Researcher: The target is the carrier domain of the hybrid PKS-NRPS synthetase pydA from Acremonium sp.: TQLTEAESELAQIWKDVLPQQLQEVHLIDGASDFFQVGGNSMLLIELRRLVASRLQVDIPLLRLFESSTLGAMAAVIQDLS

The starting antibody Fv, numbered sequentially along its heavy (HC) and light (LC) chains, is: VH: QVQLQESGPGLVKPSETLSLTCTVSGFSISDNNWHWVRQAPGKGLEWLGVIKKSGSTYYNTPFTSRLTISVDTSKNQFSLKLSSVTAADTAVYYCARSFFTYFPHWGQGTLVTVSS VL: EIVLTQSPDFQSVTPKEKVTITCRASQSIGENLHWYQQKPDQSPKLLIKHASTLESGIPSRFSGSGSGTDFTLTINSLEAEDAATYYCQQHSRHSTTFGQGTKLEIK

Modelled complex:
């Protein structure tokens, strides 16, 4: 799939957070939804932590909930960066 | 493809204001974060500051009283003004685009000499 | 503020040798450390991001490692074109710093 620059950065973080076996079953693209590919509220909290530490973007958890596809989430994170 | 190009006077007199412009193509100036970095002859890279897409600016501590970074969205440009220059401000000045925490795009650099 | 200290400042090297350059941060920065190559009269070029991820188009002889405070750039088989100055860089809390640079020359 053709990921944008921001989606590529975020996809690596999703890979580090999500269960390993689910990542191998699905092709992750901009339409992929964090909660549909194995994510949950606990993993979203860890994702927020990694976004803060690796990308230096402080994003409210609610914003991540509301923008749960890779594309929407990457766009919000990039916008706040 | 992204292209950044610095322009401005190459010679500035001591005590005057150094003024440079970076012209950007391939990205919208208002959607990105833009930096100035300089390099004195034979020396290392020195970060000067950033103007973020939000409009917020952050300057390296030694420059907070002398440095202004601004944008002109109509021309897809951002600029640097450094007041009260001395010979210590002689350097090659680079504009750069950041992506999150790193710099994938740089201008070619322009030498500014501060001399009477 | 975070200071990055590179070692060595200068190294004279022979083609085909393995070259190691280090960068030490004054406090932990996780993997938020990036490497650049700068050839004479050119702008810096991004080589490695996030400590170990090779930028697209960069030869595989370049690699990076480390986390926390100690980071290493490795050139596994030096080529003549690799003669350049190398910089590490970090960004935190809206501020960016560079290491002082490591110059590699060909013997």
């Amino acid at each position: 799939t053709q990921l944008t620059e921001a989606e590529s950065e975020l996809a690596q973080i999703w890979k580090d957070v999500l269960p390993q076996q689910l990542q191998e079953v699905h092709l992750i693209d901009g339409a992929s939804d964090f909660f549909q590919v194995g994510g949950n509220s606990m993993l979203l909290i860890e994702l927020r932590r990694l976004v803060a530490s690796r990308l230096q973007v402080d994003i409210p958890l609610l914003r991540l909930f509301e923008s749960s596809t890779l594309g929407a989430m990457a766009a919000v994170i990039q916008d706040l960066s | 493809q992204v292209q950044l190009q610095e322009s401005g006077p190459g010679l500035v007199k001591p005590s005057e204001t150094l003024s440079l412009t970076c012209t950007v193509s391939g990205f919208s100036i208002s959607d990105n974060n833009w930096h100035w970095v300089r390099q004195a002859p034979g020396k290392g890279l020195e970060w000067l500051g950033v103007i973020k897409k939000s409009g917020s600016t952050y300057y390296n501590t030694p420059f907070t009283s002398r440095l202004t970074i601004s944008v002109d969205t109509s021309k897809n440009q951002f600029s640097l003004k450094l007041s009260s220059v001395t010979a210590a401000d002689t350097a090659v000045y680079y504009c750069a685009r950041s992506f999150f925490t790193y710099f994938p795009h740089w201008g070619q650099g322009t030498l500014v000499t501060v001399s009477s | 503020e975070i200071v990055l200290t590179q070692s060595p400042d200068f190294q004279s090297v022979t083609p085909k040798e393995k070259v190691t350059i280090t960068c030490r941060a004054s406090q932990s920065i996780g993997e938020n450390l990036h490497w650049y190559q700068q050839k004479p009269d050119q702008s810096p070029k991004l080589l490695i991001k996030h400590a170990s991820t090779l930028e697209s188009g960069i030869p595989s002889r370049f690699s990076g490692s480390g986390s926390g405070t100690d980071f290493t750039l490795t050139i596994n088989s030096l080529e003549a074109e690799d003669a350049a100055t190398y910089y590490c860089q970090q960004h935190s809390r809206h501020s960016t710093t560079f290491g002082q640079g490591t110059k590699l020359e060909i013997k």

Modeller: All structures and binding effects here are computed predictions rather than measurements.

Researcher: The first trial is LC Thr53Tyr, in CDR-L2, where threonine has no stable target contact. What happens?

Modeller: It is predicted to boost binding and is carried forward. Tyrosine lies against target Gln12 and hydrogen-bonds to Asp16, while LC His50 gains contact with target Arg54. The longer side chain probably spans a gap that threonine cannot.

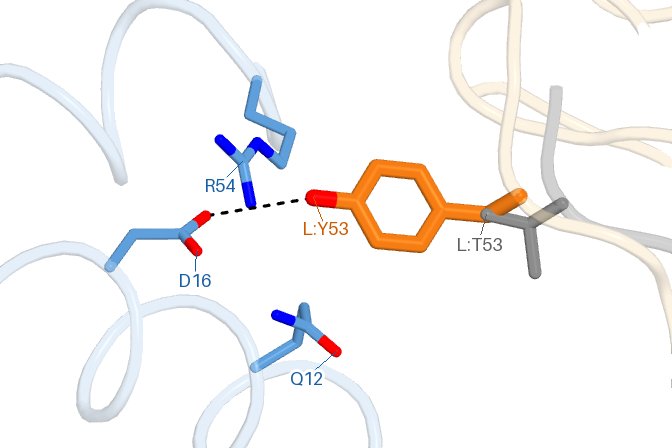
LC Thr53Tyr, with the old side chain gray, the new one orange, and target Gln12, Asp16 and Arg54 blue. Each close-up shows one of several predicted models, with close polar atoms joined by dashes; the text counts only contacts that most of the models share.

Researcher: What about HC Phe99Asn/LC Asn32Thr? The CDR-H3 phenylalanine covers target Glu5, Ala6 and Glu9; the CDR-L1 asparagine grazes Arg54 and Gln56.

Modeller: Predicted affinity is far lower. In a shifted pose, threonine hydrogen-bonds to the target backbone at Ser53 and Arg54, but HC Asn99 touches only target Glu5. The new bonds may not repay the lost ring packing.

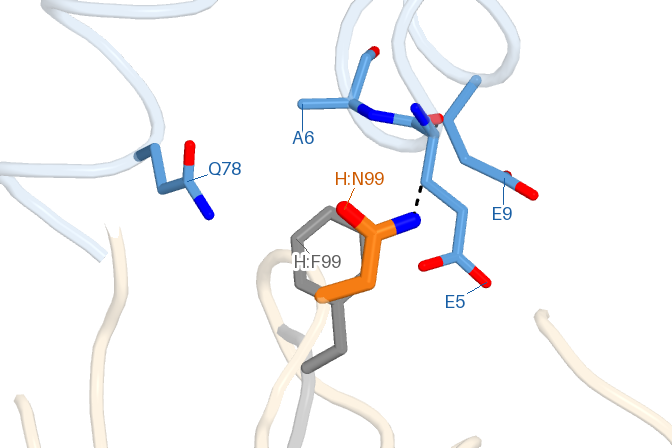
HC Phe99Asn with target Glu5, Ala6, Glu9 and Gln78.

Researcher: And HC Phe100Leu/LC Tyr53Glu? This phenylalanine nestles among target Glu9, Leu55, Val57, Ile77, Gln78 and Ser81; the tyrosine reaches Gln12 and Asp16.

Modeller: The pair scores far below the best design so far, with no reliable placement. Leucine might underfill the largely hydrophobic site, and glutamate might repel target Asp16.

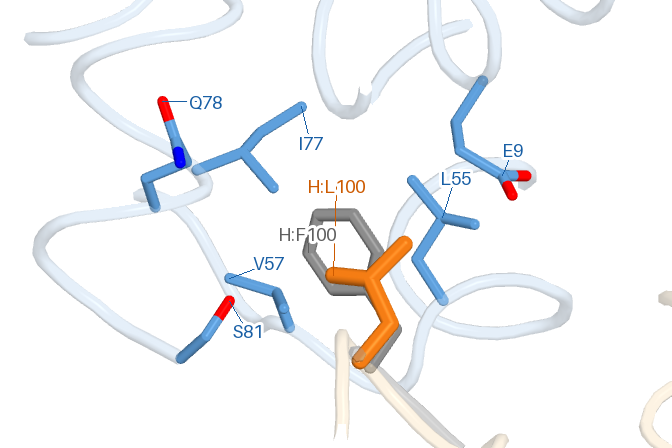
HC Phe100Leu with target Glu9, Leu55, Val57, Ile77, Gln78 and Ser81.

Researcher: HC Phe99Ser/Phe100Tyr changes both rings beside target Glu9. How does it fare?

Modeller: It underperforms in silico. The binder shifts, serine packs only against target Ala6, and tyrosine hydrogen-bonds to that residue's backbone but leaves Val57. LC Lys49 also loses its salt bridge to target Glu9. Added polarity seems a poor exchange for packing here.

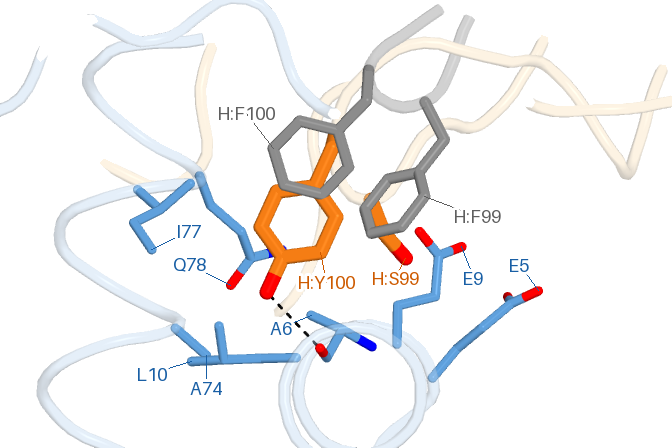
HC Phe99Ser/Phe100Tyr with target residues including Glu5, Ala6, Glu9, Ile77 and Gln78.

Researcher: What if those same rings become flexible hydrophobic chains, with HC Phe99Leu/Phe100Met?

Modeller: That design is predicted to bind far worse. Leucine retains target Glu5, Ala6 and Glu9, but methionine gives up Glu9, Val57 and Ser81 while gaining Ala6. This suggests that shape matters as well as hydrophobicity.

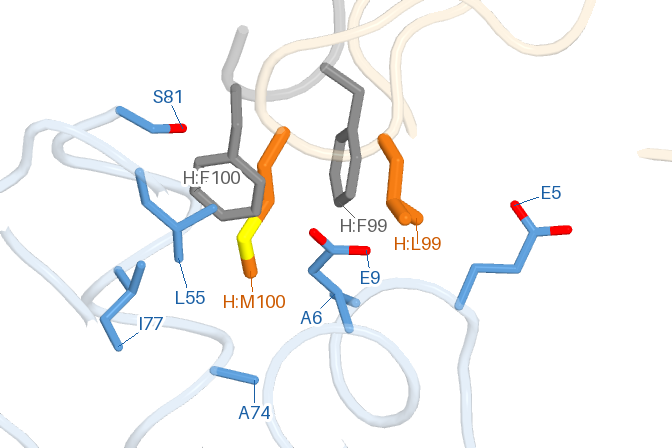
HC Phe99Leu/Phe100Met with target residues including Glu5, Ala6, Glu9, Leu55 and Ile77.

Researcher: Next is HC Lys53Gln/Tyr102Asn. The CDR-H2 lysine hydrogen-bonds to the backbone of target Gln78, and the CDR-H3 tyrosine to Glu9.

Modeller: It is predicted to diminish binding sharply. Glutamine touches target Ala75 and bonds to Gln78, but asparagine finds no lasting partner. The pose moves, costing some HC Phe100 packing and the LC Lys49 salt bridge, which may explain the drop.

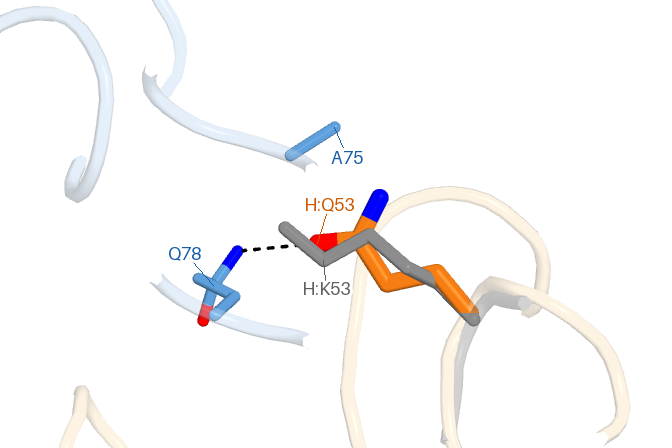
HC Lys53Gln with target Ala75 and Gln78, the old binder overlaid on the new pose.

Researcher: And HC Tyr102Leu/LC Tyr53Thr, replacing one tyrosine at target Glu9 and another at Gln12 and Asp16?

Modeller: Predicted affinity is much lower. Neither replacement holds a contact, and the binder shifts. Undoing the earlier LC gain probably contributes; leucine's share is unclear.

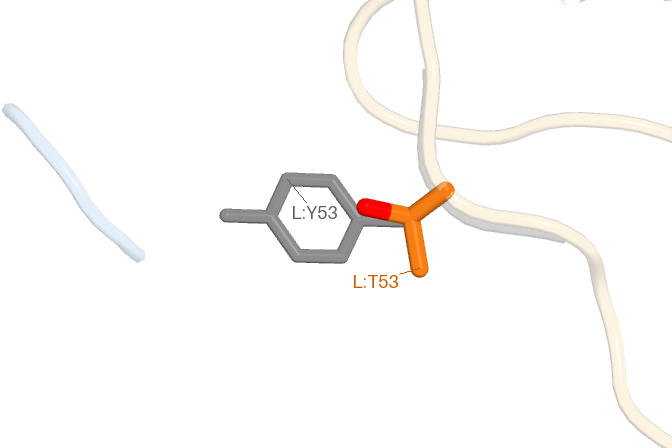
LC Tyr53Thr, the old binder overlaid on the new pose, with no target residue near enough to draw.

Researcher: What does LC Lys49Tyr do alone? This framework lysine forms the salt bridge with target Glu9.

Modeller: It underperforms heavily in silico, leaving the pose uncertain. Tyrosine is bulky and neutral, so lost charge pairing is a likely cause, perhaps along with crowding.

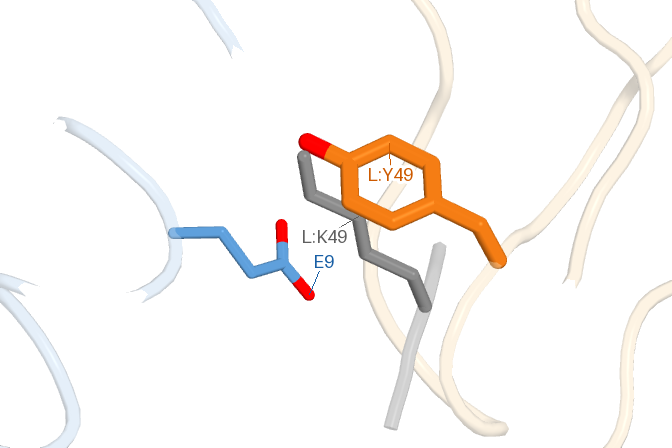
LC Lys49Tyr with target Glu9.

Researcher: How about HC Thr101Tyr/Tyr102Lys? These CDR-H3 residues rest against target Gln56 and Glu9, respectively.

Modeller: The variant scores below the best design so far. Yet the new tyrosine touches target Leu55 and Gln56, lysine forms a salt bridge with Glu9, and LC Arg93 gains one with target Asp58. The contacts don't explain this result.

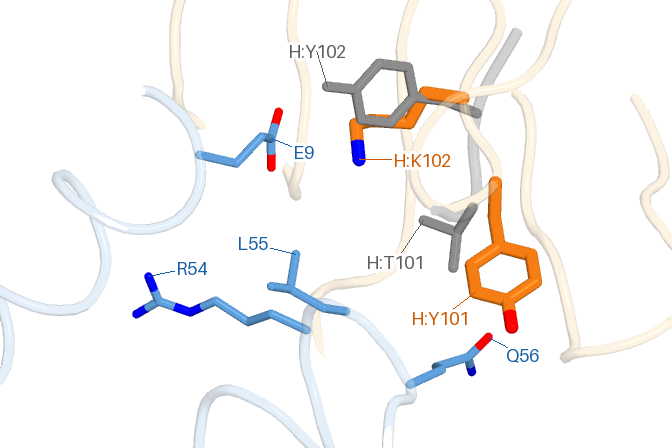
HC Thr101Tyr/Tyr102Lys with target Glu9, Arg54, Leu55 and Gln56.

Researcher: In HC Lys53Tyr/LC Glu31Asp, the old lysine bonds to target Gln78's backbone, and the CDR-L1 glutamate brushes Arg54. The result?

Modeller: It is predicted to bind much worse, without a dependable pose. A rigid ring may be unable to mimic lysine's backbone bond, though the mutations aren't separated.

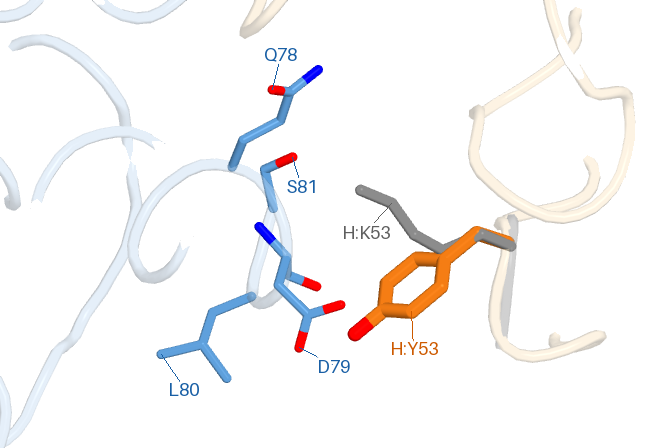
HC Lys53Tyr overlaid on the earlier pose, with target Gln78, Asp79, Leu80 and Ser81.

Researcher: Consider HC Phe100Arg/LC His50Trp. Phenylalanine occupies the patch around target Leu55 and Ile77; the CDR-L2 histidine hydrogen-bonds to Glu9 and touches Arg54.

Modeller: This scores far below the best design so far. Both replacements bond to target Glu9, and arginine also to Ser81, but arginine abandons Leu55, Val57 and Ile77. A charged side chain probably suits that nonpolar surface poorly.

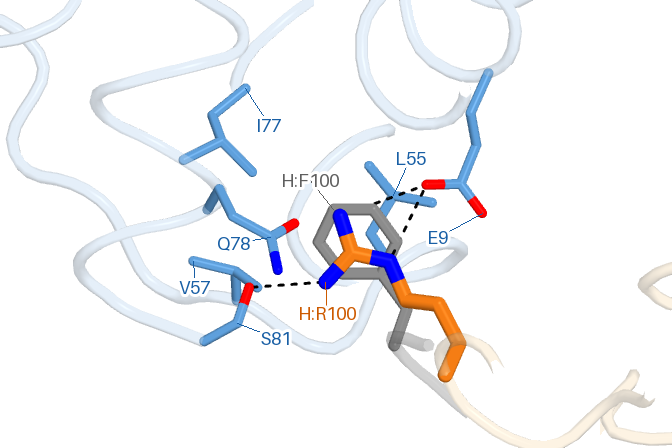
HC Phe100Arg with target Glu9, Leu55, Val57, Ile77, Gln78 and Ser81.

Researcher: And HC Phe100Ile/LC His50Tyr, starting from those same contacts?

Modeller: Predicted affinity is again far lower. Isoleucine reaches only target Leu55 and Gln56, while tyrosine trades Glu9 for a backbone bond to Arg54. Thinner packing and a looser hold on Glu9 could both contribute.

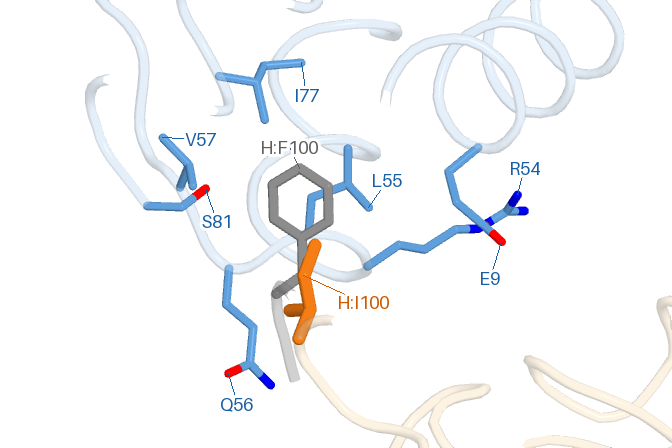
HC Phe100Ile with target residues including Glu9, Leu55, Gln56, Val57 and Ile77.

Researcher: What of HC Thr101Arg/LC Lys49His, at the contact with target Gln56 and the salt bridge to Glu9?

Modeller: The pair is predicted to diminish binding greatly, and no trustworthy pose emerges. Histidine is shorter than lysine and mostly neutral, so it probably cannot maintain the bridge. Arginine's effect is unresolved.

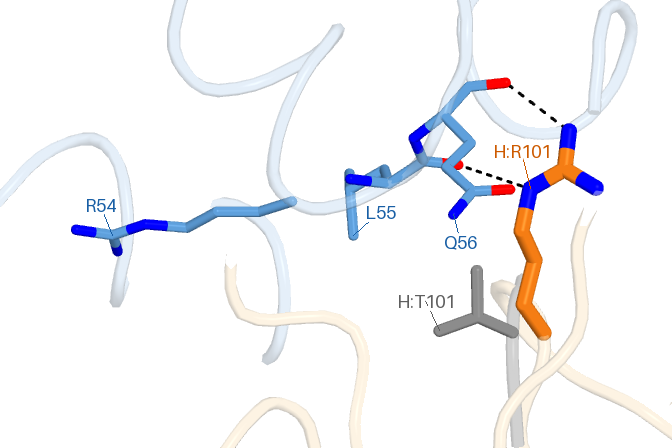
HC Thr101Arg with target Arg54, Leu55 and Gln56.

Researcher: Then HC Phe99Lys/LC His50Asn? The ring covers target Glu5, Ala6 and Glu9; histidine engages Glu9 and Arg54.

Modeller: In silico, it underperforms by a wide margin. Lysine keeps only target Glu5, and asparagine merely skims Glu9 and Arg54. The binder shifts, plausibly because it has less support on the target helix.

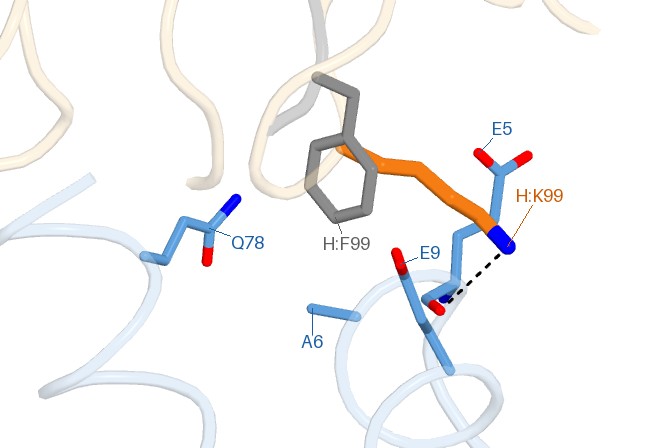
HC Phe99Lys with target Glu5, Ala6, Glu9 and Gln78.

Researcher: And HC Phe99Lys/Thr101Ala, replacing that ring and the threonine against target Gln56?

Modeller: It is predicted to bind far worse, and its placement is uncertain. Reduced packing on either side of HC Phe100 is a possible cause.

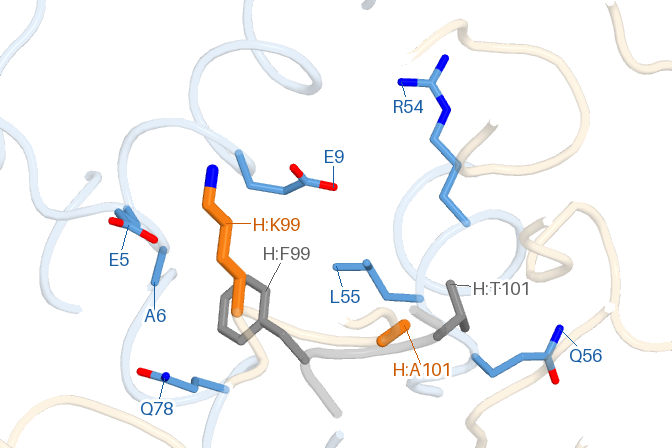
HC Phe99Lys/Thr101Ala with target residues including Glu5, Ala6, Glu9 and Gln56.

Researcher: What about HC Lys52Glu/LC Thr96Asn? The CDR-H2 lysine grazes target Ser81; the CDR-L3 threonine has no regular contact.

Modeller: Predicted affinity is higher, and both mutations are kept. Neither new residue holds the target, but HC Lys53 gains a hydrogen bond to target Ser81's backbone. Glutamate might help position that neighbouring lysine, though neither mutation can be credited alone.

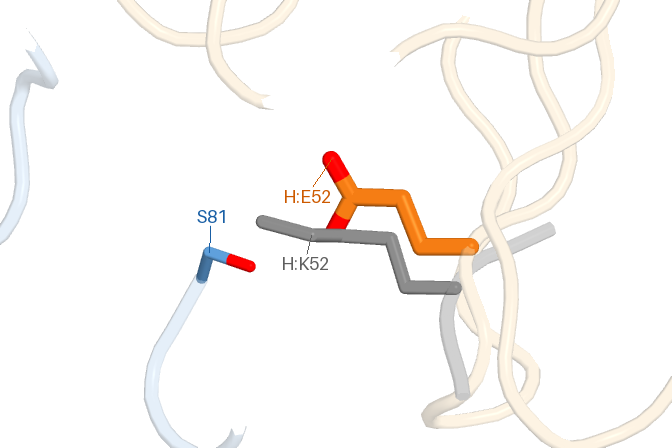
HC Lys52Glu with target Ser81.

Researcher: And HC Ser98Gln/Tyr102Val, in CDR-H3? Serine has no stable contact, while tyrosine lies against target Glu9 and hydrogen-bonds to it.

Modeller: It outperforms the best design so far in silico and is kept. Neither replacement engages the target steadily, but LC Lys49 now packs against target Glu9 as well as pairing with its charge. Tyrosine's bond appears dispensable in this setting. Valine may leave lysine more room, or glutamine may reshape the loop.

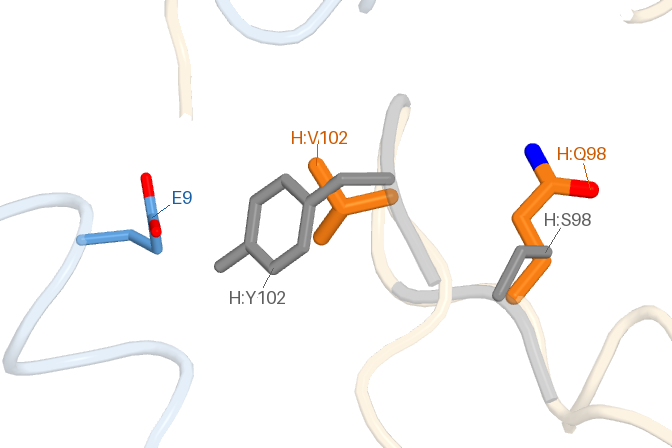
HC Ser98Gln/Tyr102Val with target Glu9.

Researcher: Which design is best overall?

Modeller: The one carrying HC Lys52Glu/Ser98Gln/Tyr102Val and LC Thr53Tyr/Thr96Asn. It is predicted to bind far better than the start, with a confidently modelled interface: VH: QVQLQESGPGLVKPSETLSLTCTVSGFSISDNNWHWVRQAPGKGLEWLGVIEKSGSTYYNTPFTSRLTISVDTSKNQFSLKLSSVTAADTAVYYCARQFFTVFPHWGQGTLVTVSS VL: EIVLTQSPDFQSVTPKEKVTITCRASQSIGENLHWYQQKPDQSPKLLIKHASYLESGIPSRFSGSGSGTDFTLTINSLEAEDAATYYCQQHSRHSNTFGQGTKLEIK

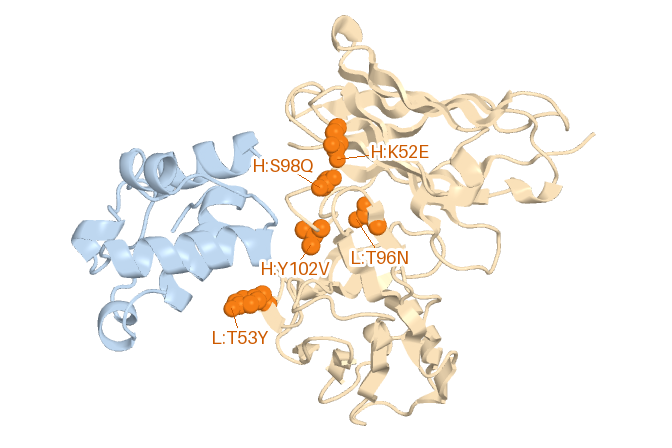
The final complex, with the target pale blue, the binder pale orange and the mutated side chains as orange spheres.

Researcher: What does this target want from a binder?

Modeller: The predictions favor a core of phenylalanines: HC Phe99 across the target's helical Glu5, Ala6 and Glu9, and HC Phe100 in its hydrophobic patch of Leu55, Val57 and Ile77. Beside them, the small HC Thr101 and the backbone of LC His91 meet target Gln56.

Around that core, they favor positive charges and hydrogen-bond donors. HC Arg97 pairs with target Glu5, LC Lys49 and LC His50 hold target Glu9, and HC Lys53 bonds to the target backbone at Gln78, Asp79 and Ser81. A long aromatic donor, LC Tyr53, reaches target Gln12 and Asp16 and is the only gain traced to a single mutation.

They argue against swapping either phenylalanine for aliphatic, polar or charged residues, or disturbing LC Lys49, LC His50 or HC Lys53, although most of that evidence comes from paired mutations. Extra bonds alone do not ensure higher predicted affinity. The favored route preserves the core and adjusts its surroundings, where HC positions 52, 98 and 102 and LC position 96 accept some side chains that make no lasting contact themselves.